# Fitting a nanobody to the helices of a IIA subunit

The surface this nanobody covers is helical, with exposed hydrophobic side chains lying beside polar and charged ones. It belongs to the lactose/cellobiose-specific IIA subunit of the phosphotransferase system from Bacilli. Nobody has measured binding here: every structure and outcome is a computational prediction.

Target sequence: MEERIFEIIIHGGNARGMAYEALEKARAGEYEEVERLLAECKSEMTLAHNTQTKLVQDEIRGDEIKISLLLIHAQDQLMTAMAEQTLILQMIDMQKEINLLKK

Starting nanobody: QVQLVESGGGLVQAGGSLRLSCAASGFTVSDYLMAWYRQAPGKQRELVAAIFTAGSIYYADFVKGRFTISRGNAKNTVYLQMNSLSVEDTAVYYCATTDKNDKFWYFKYWGQGTQVTVSS

Co-folded model of the target and the binder:
């Protein structure tokens, strides 16, 4: 159980950090690095989401899932990371247009 | 100012053991989330093990039971004891840590890596 919580925290945290780093690279016009970071971000987000999905599936199959503040924290970090990723993708698109207008 | 230096890699026969060390400077290892990653040629880096500030430990499924992560706080060093090595464990192993001023659990600081080669 604790192991699954740590998977969500680690992979969710990495995904969020990579998304913000990608936005910084977009501001600098480093678009190849943006693509690399967004691909890594997606990979990390998928790993975190799969772990959360497995916990839900285990509970549906009758396993007792112990709710803890750490699990709630992992869940809220994952959900906020997903929302921030979505918004950052839009910001990167906007940043590319801004960079073109400033040339 | 944050530096991570890995050592202890080398050539080892399948079934053998190695102990990797990550010497840290510029911060105290017990105050940060510390991790070992590895990267085989042509593959993405993958998380191997992590040790949290409170001492909780995570192992990836592929290494659980064979590897042990630990801290030597007196030497400001993180270790990875690797037993029962196989050819699939051949990779460059990296030590990594987070930025304490970052609200995200994001591994920003990386060492140069140490090569582990397992021969059959």
């Amino acid at each position: 159980m604790e192991e699954r919580i740590f998977e969500i925290i680690i992979h969710g945290g990495n995904a969020r950090g990579m998304a913000y780093e990608a936005l910084e690279k977009a501001r600098a016009g480093e678009y190849e690095e943006v693509e690399r970071l967004l691909a890594e971000c997606k990979s990390e987000m998928t790993l975190a989401h799969n772990t959360q999905t497995k916990l839900v599936q285990d509970e549906i199959r009758g396993d007792e899932i112990k709710i803890s503040l750490l699990l709630i924290h992992a869940q809220d970090q994952l959900m906020t990371a997903m929302a921030e990723q979505t918004l950052i993708l839009q910001m990167i698109d906007m940043q590319k247009e801004i960079n073109l207008l400033k040339k | 100012q944050v530096q991570l230096v890995e050592s202890g890699g080398g050539l080892v026969q399948a079934g053998g053991s190695l102990r990797l060390s990550c010497a840290a400077s510029g911060f105290t290892v017990s105050d940060y989330l510390m991790a070992w990653y590895r990267q085989a040629p042509g593959k993405q880096r993958e998380l191997v093990a992590a040790i949290f500030t409170a001492g909780s430990i995570y192992y990836a499924d592929f290494v659980k039971g064979r590897f042990t992560i630990s801290r030597g706080n007196a030497k400001n060093t993180v270790y990875l004891q690797m037993n029962s090595l196989s050819v699939e464990d051949t990779a460059v192993y990296y030590c990594a840590t987070t930025d304490k001023n970052d609200k995200f659990w994001y591994f920003k600081y990386w060492g140069q890596g140490t090569q582990v080669t397992v021969s059959s």

Numbering runs sequentially along each chain and follows no antibody scheme. Of the binder's three variable loops, CDR2 covers the target's Phe6 and Ile10, while CDR3 reaches from target Ile9 to Glu21. Each candidate edits the reference, meaning the best binder so far, and is compared with it. Edits carry forward only when a candidate becomes the reference.

## Serine 56 to aspartate

Problem: What happens if we change serine 56 to aspartate in CDR2?

Solution: The candidate is predicted to bind worse. Serine rests against the target's Phe6, whereas the edited binder has no reliable pose. A negative charge may be a poor neighbor for that aromatic ring.

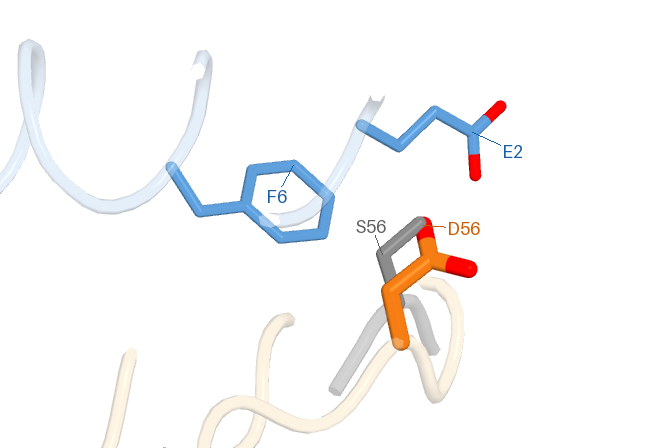
Serine 56 to aspartate, with the old side chain gray, the new one orange, and target Glu2 and Phe6 blue. The close-ups each come from a single predicted structure, whose polar contacts are dashed; the text counts only contacts that most of the models share.

## Tyrosine 58 to histidine

Problem: How does tyrosine 58 to histidine, also in CDR2, fare?

Solution: It underperforms in silico. Tyrosine lies against target Glu3, Phe6 and Glu7 and hydrogen-bonds to Glu7. With histidine the binder's placement is uncertain; the smaller ring probably cannot supply both that coverage and the hydroxyl's reach.

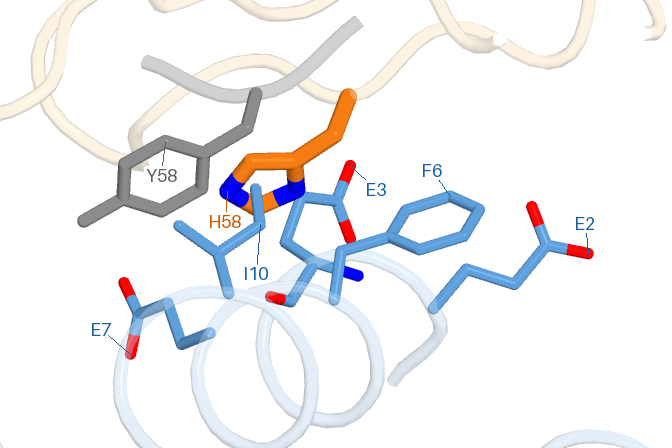
Tyrosine 58 to histidine, near target Glu3, Phe6 and Glu7.

## Serine 56 to isoleucine, tyrosine 59 to leucine

Problem: What about two CDR2 edits, serine 56 to isoleucine and tyrosine 59 to leucine?

Solution: Together they are expected to hurt. In the reference, the serine touches target Phe6 and the tyrosine has no consistent partner. No dependable pose emerges afterward. Branched isoleucine might crowd the ring, but either edit could be responsible.

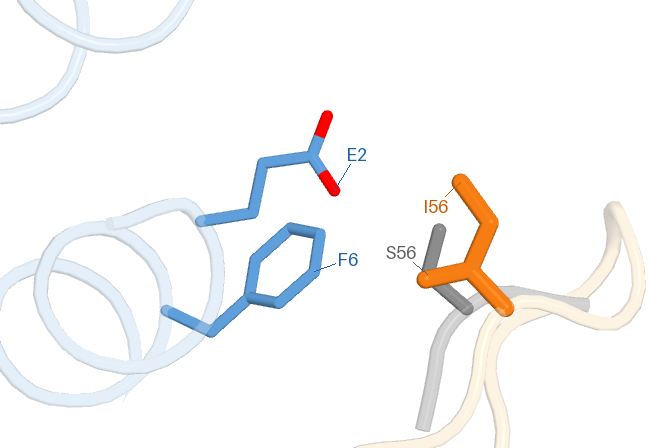
Serine 56 to isoleucine, beside target Glu2 and Phe6.

## Tryptophan 105 to glycine, tyrosine 106 to arginine

Problem: In CDR3, what follows from tryptophan 105 to glycine with tyrosine 106 to arginine?

Solution: Predicted binding worsens. The tryptophan meets target Ile9, while the tyrosine covers target Asn14, Gly17 and Met18 and hydrogen-bonds to Glu21. The candidate cannot be placed confidently, perhaps because losing both rings removes much of the loop's packing surface.

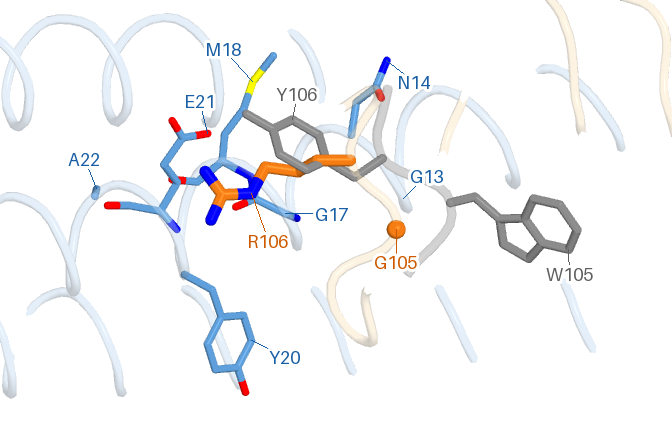
Tryptophan 105 to glycine and tyrosine 106 to arginine, overlaid on the reference pose near target Asn14, Gly17 and Glu21.

## Tyrosine 106 to arginine

Problem: And tyrosine 106 to arginine alone?

Solution: This also underperforms in silico, and its pose is unsettled. Arginine could in principle pair with target Glu21, but a flexible charged chain seems a poor substitute for a ring lying across target Asn14, Gly17 and Met18.

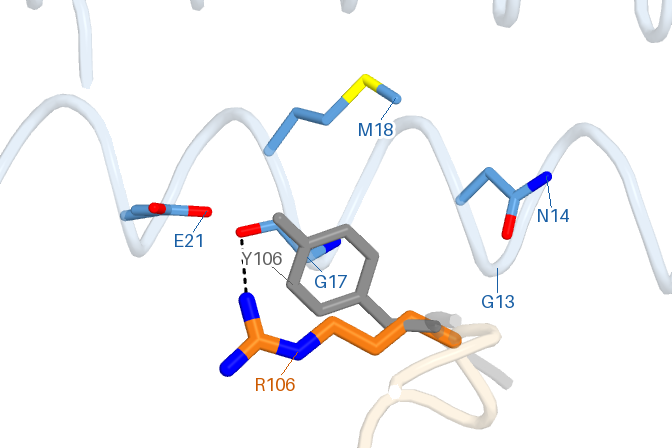
Tyrosine 106 to arginine, with target Gly17, Met18 and Glu21.

## Phenylalanine 107 to tyrosine

Problem: What does phenylalanine 107 to tyrosine, which adds a hydroxyl to CDR3, do?

Solution: It is expected to hurt. Phenylalanine hydrogen-bonds to target Asn14 through its backbone, which tyrosine shares, yet the candidate lacks a trustworthy pose. The contacts do not explain this.

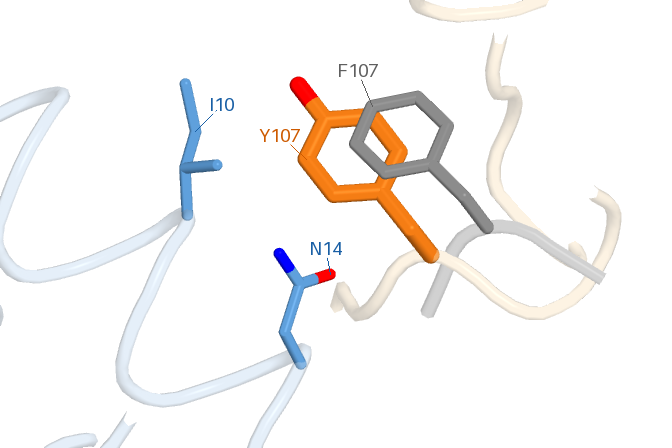
Phenylalanine 107 to tyrosine, near target Ile10 and Asn14.

## Serine 56 to tyrosine

Problem: Back in CDR2, how would you rate serine 56 to tyrosine?

Solution: Worse binding is predicted. Serine's contact with target Phe6 gives way to an uncertain arrangement. Taken with the aspartate and isoleucine candidates, this suggests that the position suits a small, uncharged side chain.

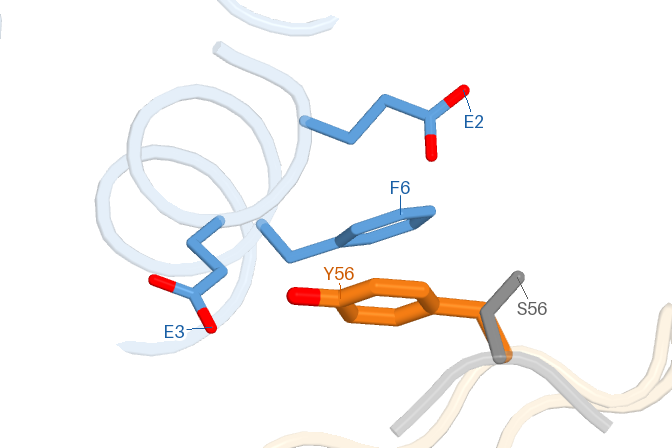
Serine 56 to tyrosine, beside target Glu2, Glu3 and Phe6.

## Phenylalanine 52 to asparagine

Problem: Where does phenylalanine 52 to asparagine, in the same loop, leave us?

Solution: The candidate underperforms in silico. Phenylalanine nestles against target Phe6 and Ile10, and with asparagine no clear pose remains. A small polar amide probably covers this hydrophobic patch poorly.

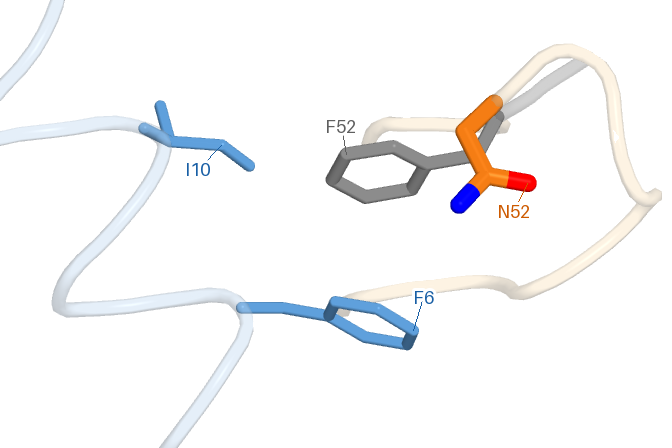
Phenylalanine 52 to asparagine, overlaid on the reference pose by target Phe6 and Ile10.

## Phenylalanine 107 to isoleucine

Problem: What do you expect from phenylalanine 107 to isoleucine?

Solution: It is predicted to bind worse. The reference has its backbone bond to target Asn14, but the candidate's geometry is too doubtful to read. Isoleucine branches close to the backbone, which may not suit the loop in its present form.

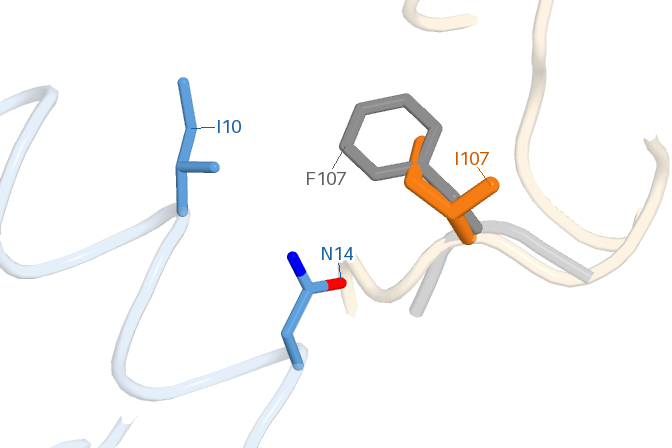
Phenylalanine 107 to isoleucine, overlaid on the reference pose by target Ile10 and Asn14.

## Phenylalanine 107 to leucine

Problem: How about phenylalanine 107 to leucine, which branches one carbon farther out?

Solution: It outperforms the reference in silico and replaces it. The backbone bond to target Asn14 is present before and after, so the contacts leave the gain unexplained. Leucine may simply fit this version of the loop more comfortably.

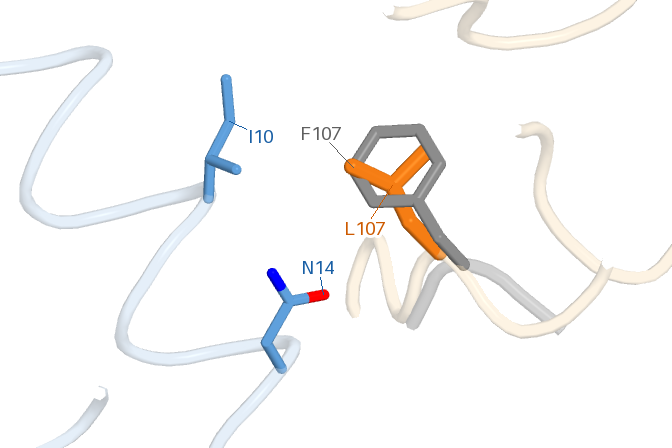
Phenylalanine 107 to leucine, with target Ile10 and Asn14.

## Tryptophan 105 to leucine

Problem: With Leu107 now in the binder, what does tryptophan 105 to leucine bring?

Solution: Better binding is predicted, making this the new reference. Tryptophan leans on target Ile9, whereas leucine only grazes target Ile9, Ile10, Gly13 and Asn14. Meanwhile, binder Phe104 picks up packing against target Tyr20, a contact also seen at the start. Less bulk may let the surrounding loop settle.

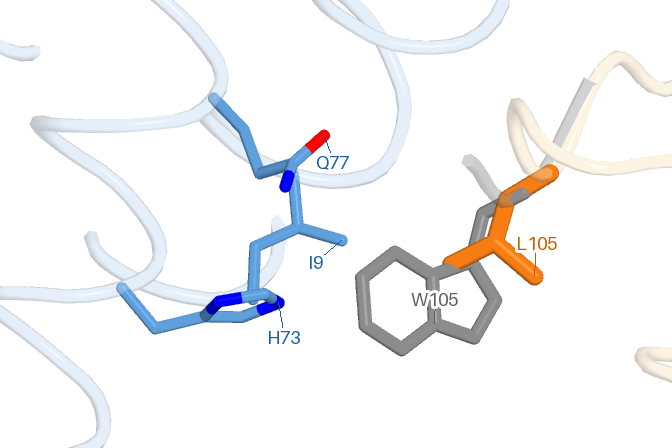
Tryptophan 105 to leucine, near target Ile9, His73 and Gln77.

## Isoleucine 57 to lysine, tyrosine 106 to asparagine

Problem: What if isoleucine 57 to lysine in CDR2 accompanies tyrosine 106 to asparagine?

Solution: The pair is expected to hurt badly. The isoleucine merely brushes target Phe6, while the tyrosine spans the helix and bonds to target Glu21. Losing the ring is the likelier cause, but there is no reliable new pose and neither edit is tested alone.

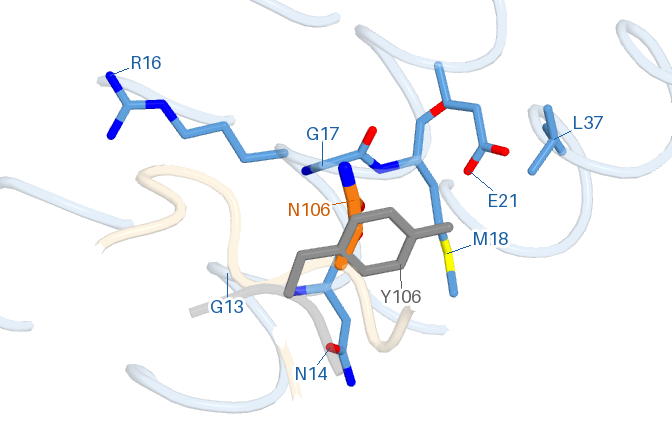
Tyrosine 106 to asparagine, overlaid on the reference pose near target Asn14, Gly17 and Glu21.

## Alanine 54 to aspartate

Problem: How does CDR2 respond to alanine 54 to aspartate?

Solution: The candidate is predicted to bind far worse. Neither residue keeps steady contact with the target, so the contacts offer no explanation. Added negative charge might disturb the loop or be unwelcome on approach to an acidic stretch of the target.

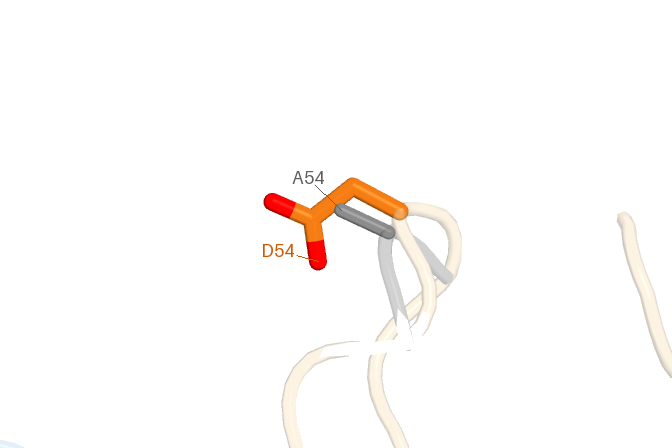
Alanine 54 to aspartate, with no target residue close enough to draw.

## Tyrosine 59 to leucine, leucine 105 to aspartate

Problem: What comes of combining tyrosine 59 to leucine with leucine 105 to aspartate?

Solution: Predicted binding is about unchanged, and the reference stays. Either residue at binder position 59 skims target Glu3. Aspartate keeps leucine's faint contacts except the one with target Ile9, and binder Tyr106 gains packing against target Glu21. Such loosely engaged positions may tolerate change, or the effects may cancel.

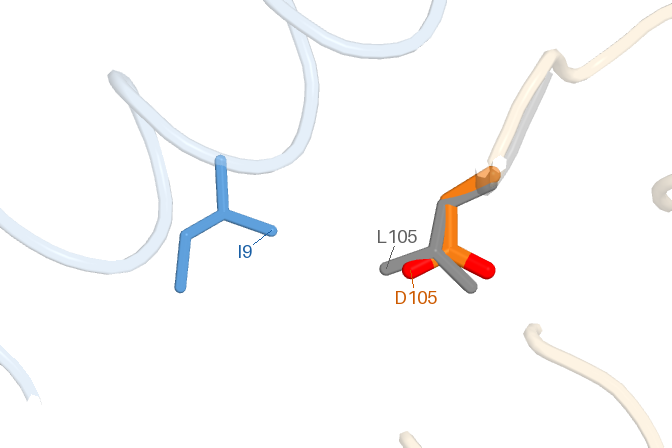
Leucine 105 to aspartate, beside target Ile9.

## Tyrosine 32 to asparagine, leucine 107 to isoleucine

Problem: How does tyrosine 32 to asparagine in CDR1 fare alongside leucine 107 to isoleucine?

Solution: The candidate outperforms in silico, and both edits enter the reference. Binder position 32 has no steady target contact either way, and position 107 keeps its backbone bond to target Asn14. Binder Leu105 now presses against target Ile9 and Ile10, while binder Phe104 loses its packing with target Tyr20. CDR3 appears to shift, though neither edit can claim the credit alone.

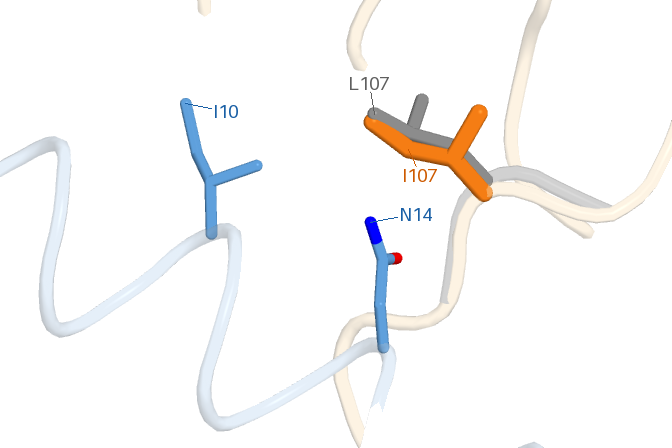
Leucine 107 to isoleucine, near target Ile10 and Asn14.

## Isoleucine 107 to phenylalanine

Problem: What happens when isoleucine 107 to phenylalanine restores the starting residue?

Solution: Binding is predicted to worsen. The backbone bond to target Asn14 survives, and binder Phe104 regains target Tyr20. New hydrogen bonds join binder Gln44 to target Ser43, and the backbones of binder Leu105 and target Asn14. However, Leu105 loses its packing against target Ile9 and Ile10, which may matter more. Phenylalanine ranks above isoleucine in the starting binder, so the preference seems to depend on the other residues present.

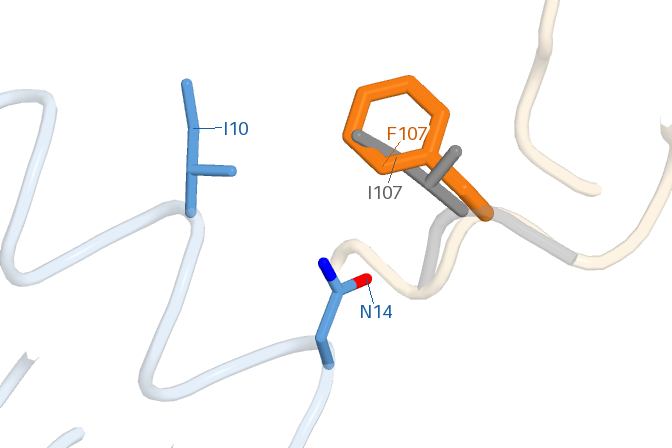
Isoleucine 107 to phenylalanine, with target Ile10 and Asn14.

## Tyrosine 106 to histidine

Problem: What is the effect of exchanging rings, tyrosine 106 to histidine?

Solution: The candidate underperforms by a wide margin in silico. Histidine still sits on target Gly17 but gives up the packing with Asn14 and Met18 and the hydrogen bond to Glu21. Glycine leaves an open patch on a helix, and tyrosine seems long enough to cover it and reach the partners around it.

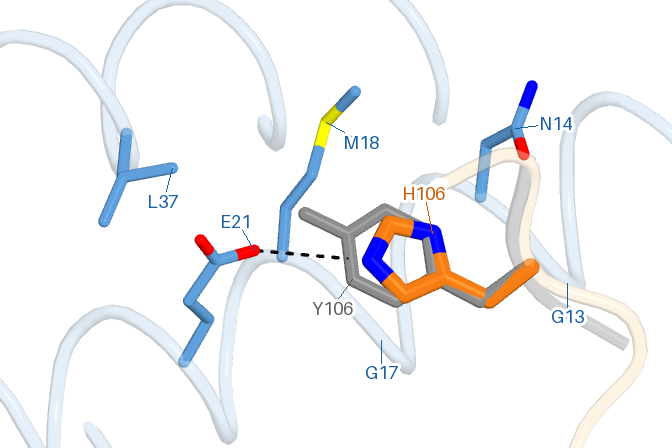
Tyrosine 106 to histidine, near target Asn14, Gly17, Met18 and Glu21.

## Isoleucine 57 to phenylalanine, tyrosine 106 to leucine

Problem: How would you judge isoleucine 57 to phenylalanine plus tyrosine 106 to leucine?

Solution: Far worse binding is predicted, with no convincing pose. The isoleucine has only a glancing contact with target Phe6. Leucine lacks tyrosine's flat face for target Gly17 and its hydroxyl for Glu21, a plausible cause, though the CDR2 edit may contribute.

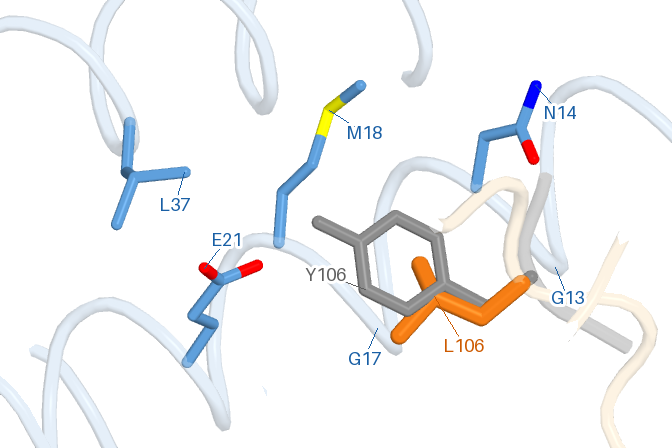
Tyrosine 106 to leucine, overlaid on the reference pose near target Gly17, Met18 and Glu21.

## Isoleucine 57 to threonine, leucine 105 to glycine

Problem: What results from isoleucine 57 to threonine with leucine 105 to glycine?

Solution: The pair is expected to hurt severely. In the reference, the isoleucine grazes target Phe6 and the leucine covers target Ile9 and Ile10; the candidate's placement is unresolved. Glycine removes that packing side chain and may loosen CDR3, but threonine's share is unknown.

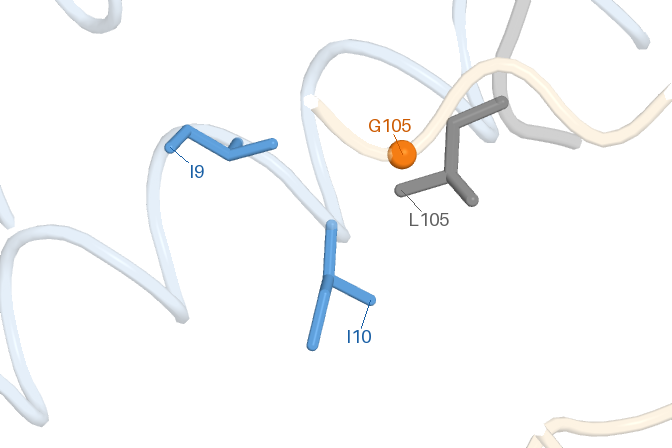
Leucine 105 to glycine, beside target Ile9 and Ile10.

## What this target wants from a binder

The best design overall combines tyrosine 32 to asparagine, tryptophan 105 to leucine and phenylalanine 107 to isoleucine. It is predicted to bind far better than the start, with moderate confidence in the modelled interface.

Final nanobody: QVQLVESGGGLVQAGGSLRLSCAASGFTVSDNLMAWYRQAPGKQRELVAAIFTAGSIYYADFVKGRFTISRGNAKNTVYLQMNSLSVEDTAVYYCATTDKNDKFLYIKYWGQGTQVTVSS

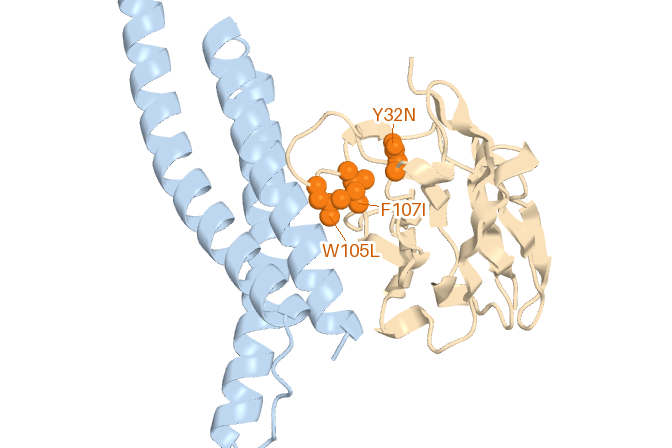
The final complex, with the target pale blue, the binder pale orange, and side chains that differ from the start as orange spheres.

The predictions favor aromatic cover for the target's hydrophobic patch: binder Phe52 over target Phe6 and Ile10, and binder Tyr58 against target Phe6 with a hydrogen bond to Glu7. Beside them, the binder's small, neutral Ser56 is preferred. The framework adds modelled contacts that no edit tests, with binder Tyr37 bonding to target Asn14, binder Leu47 meeting target Ile10 and His11, and binder Asp61 forming a salt bridge with target Arg4.

In CDR3, the clearest preference is for binder Tyr106, whose ring lies over target Gly17 while it hydrogen-bonds to Glu21. Aliphatic residues are favored on either side: leucine at 105 for target Ile9 and Ile10, and leucine or isoleucine at 107, depending on the rest of the binder, where the backbone holds target Asn14.

The predictions argue against replacing the binder's aromatics at 52, 58 and 106, adding bulk at 56, or placing aspartate at 54 or 56. Glycine at 105 also looks unfavorable, although it appears only alongside other edits.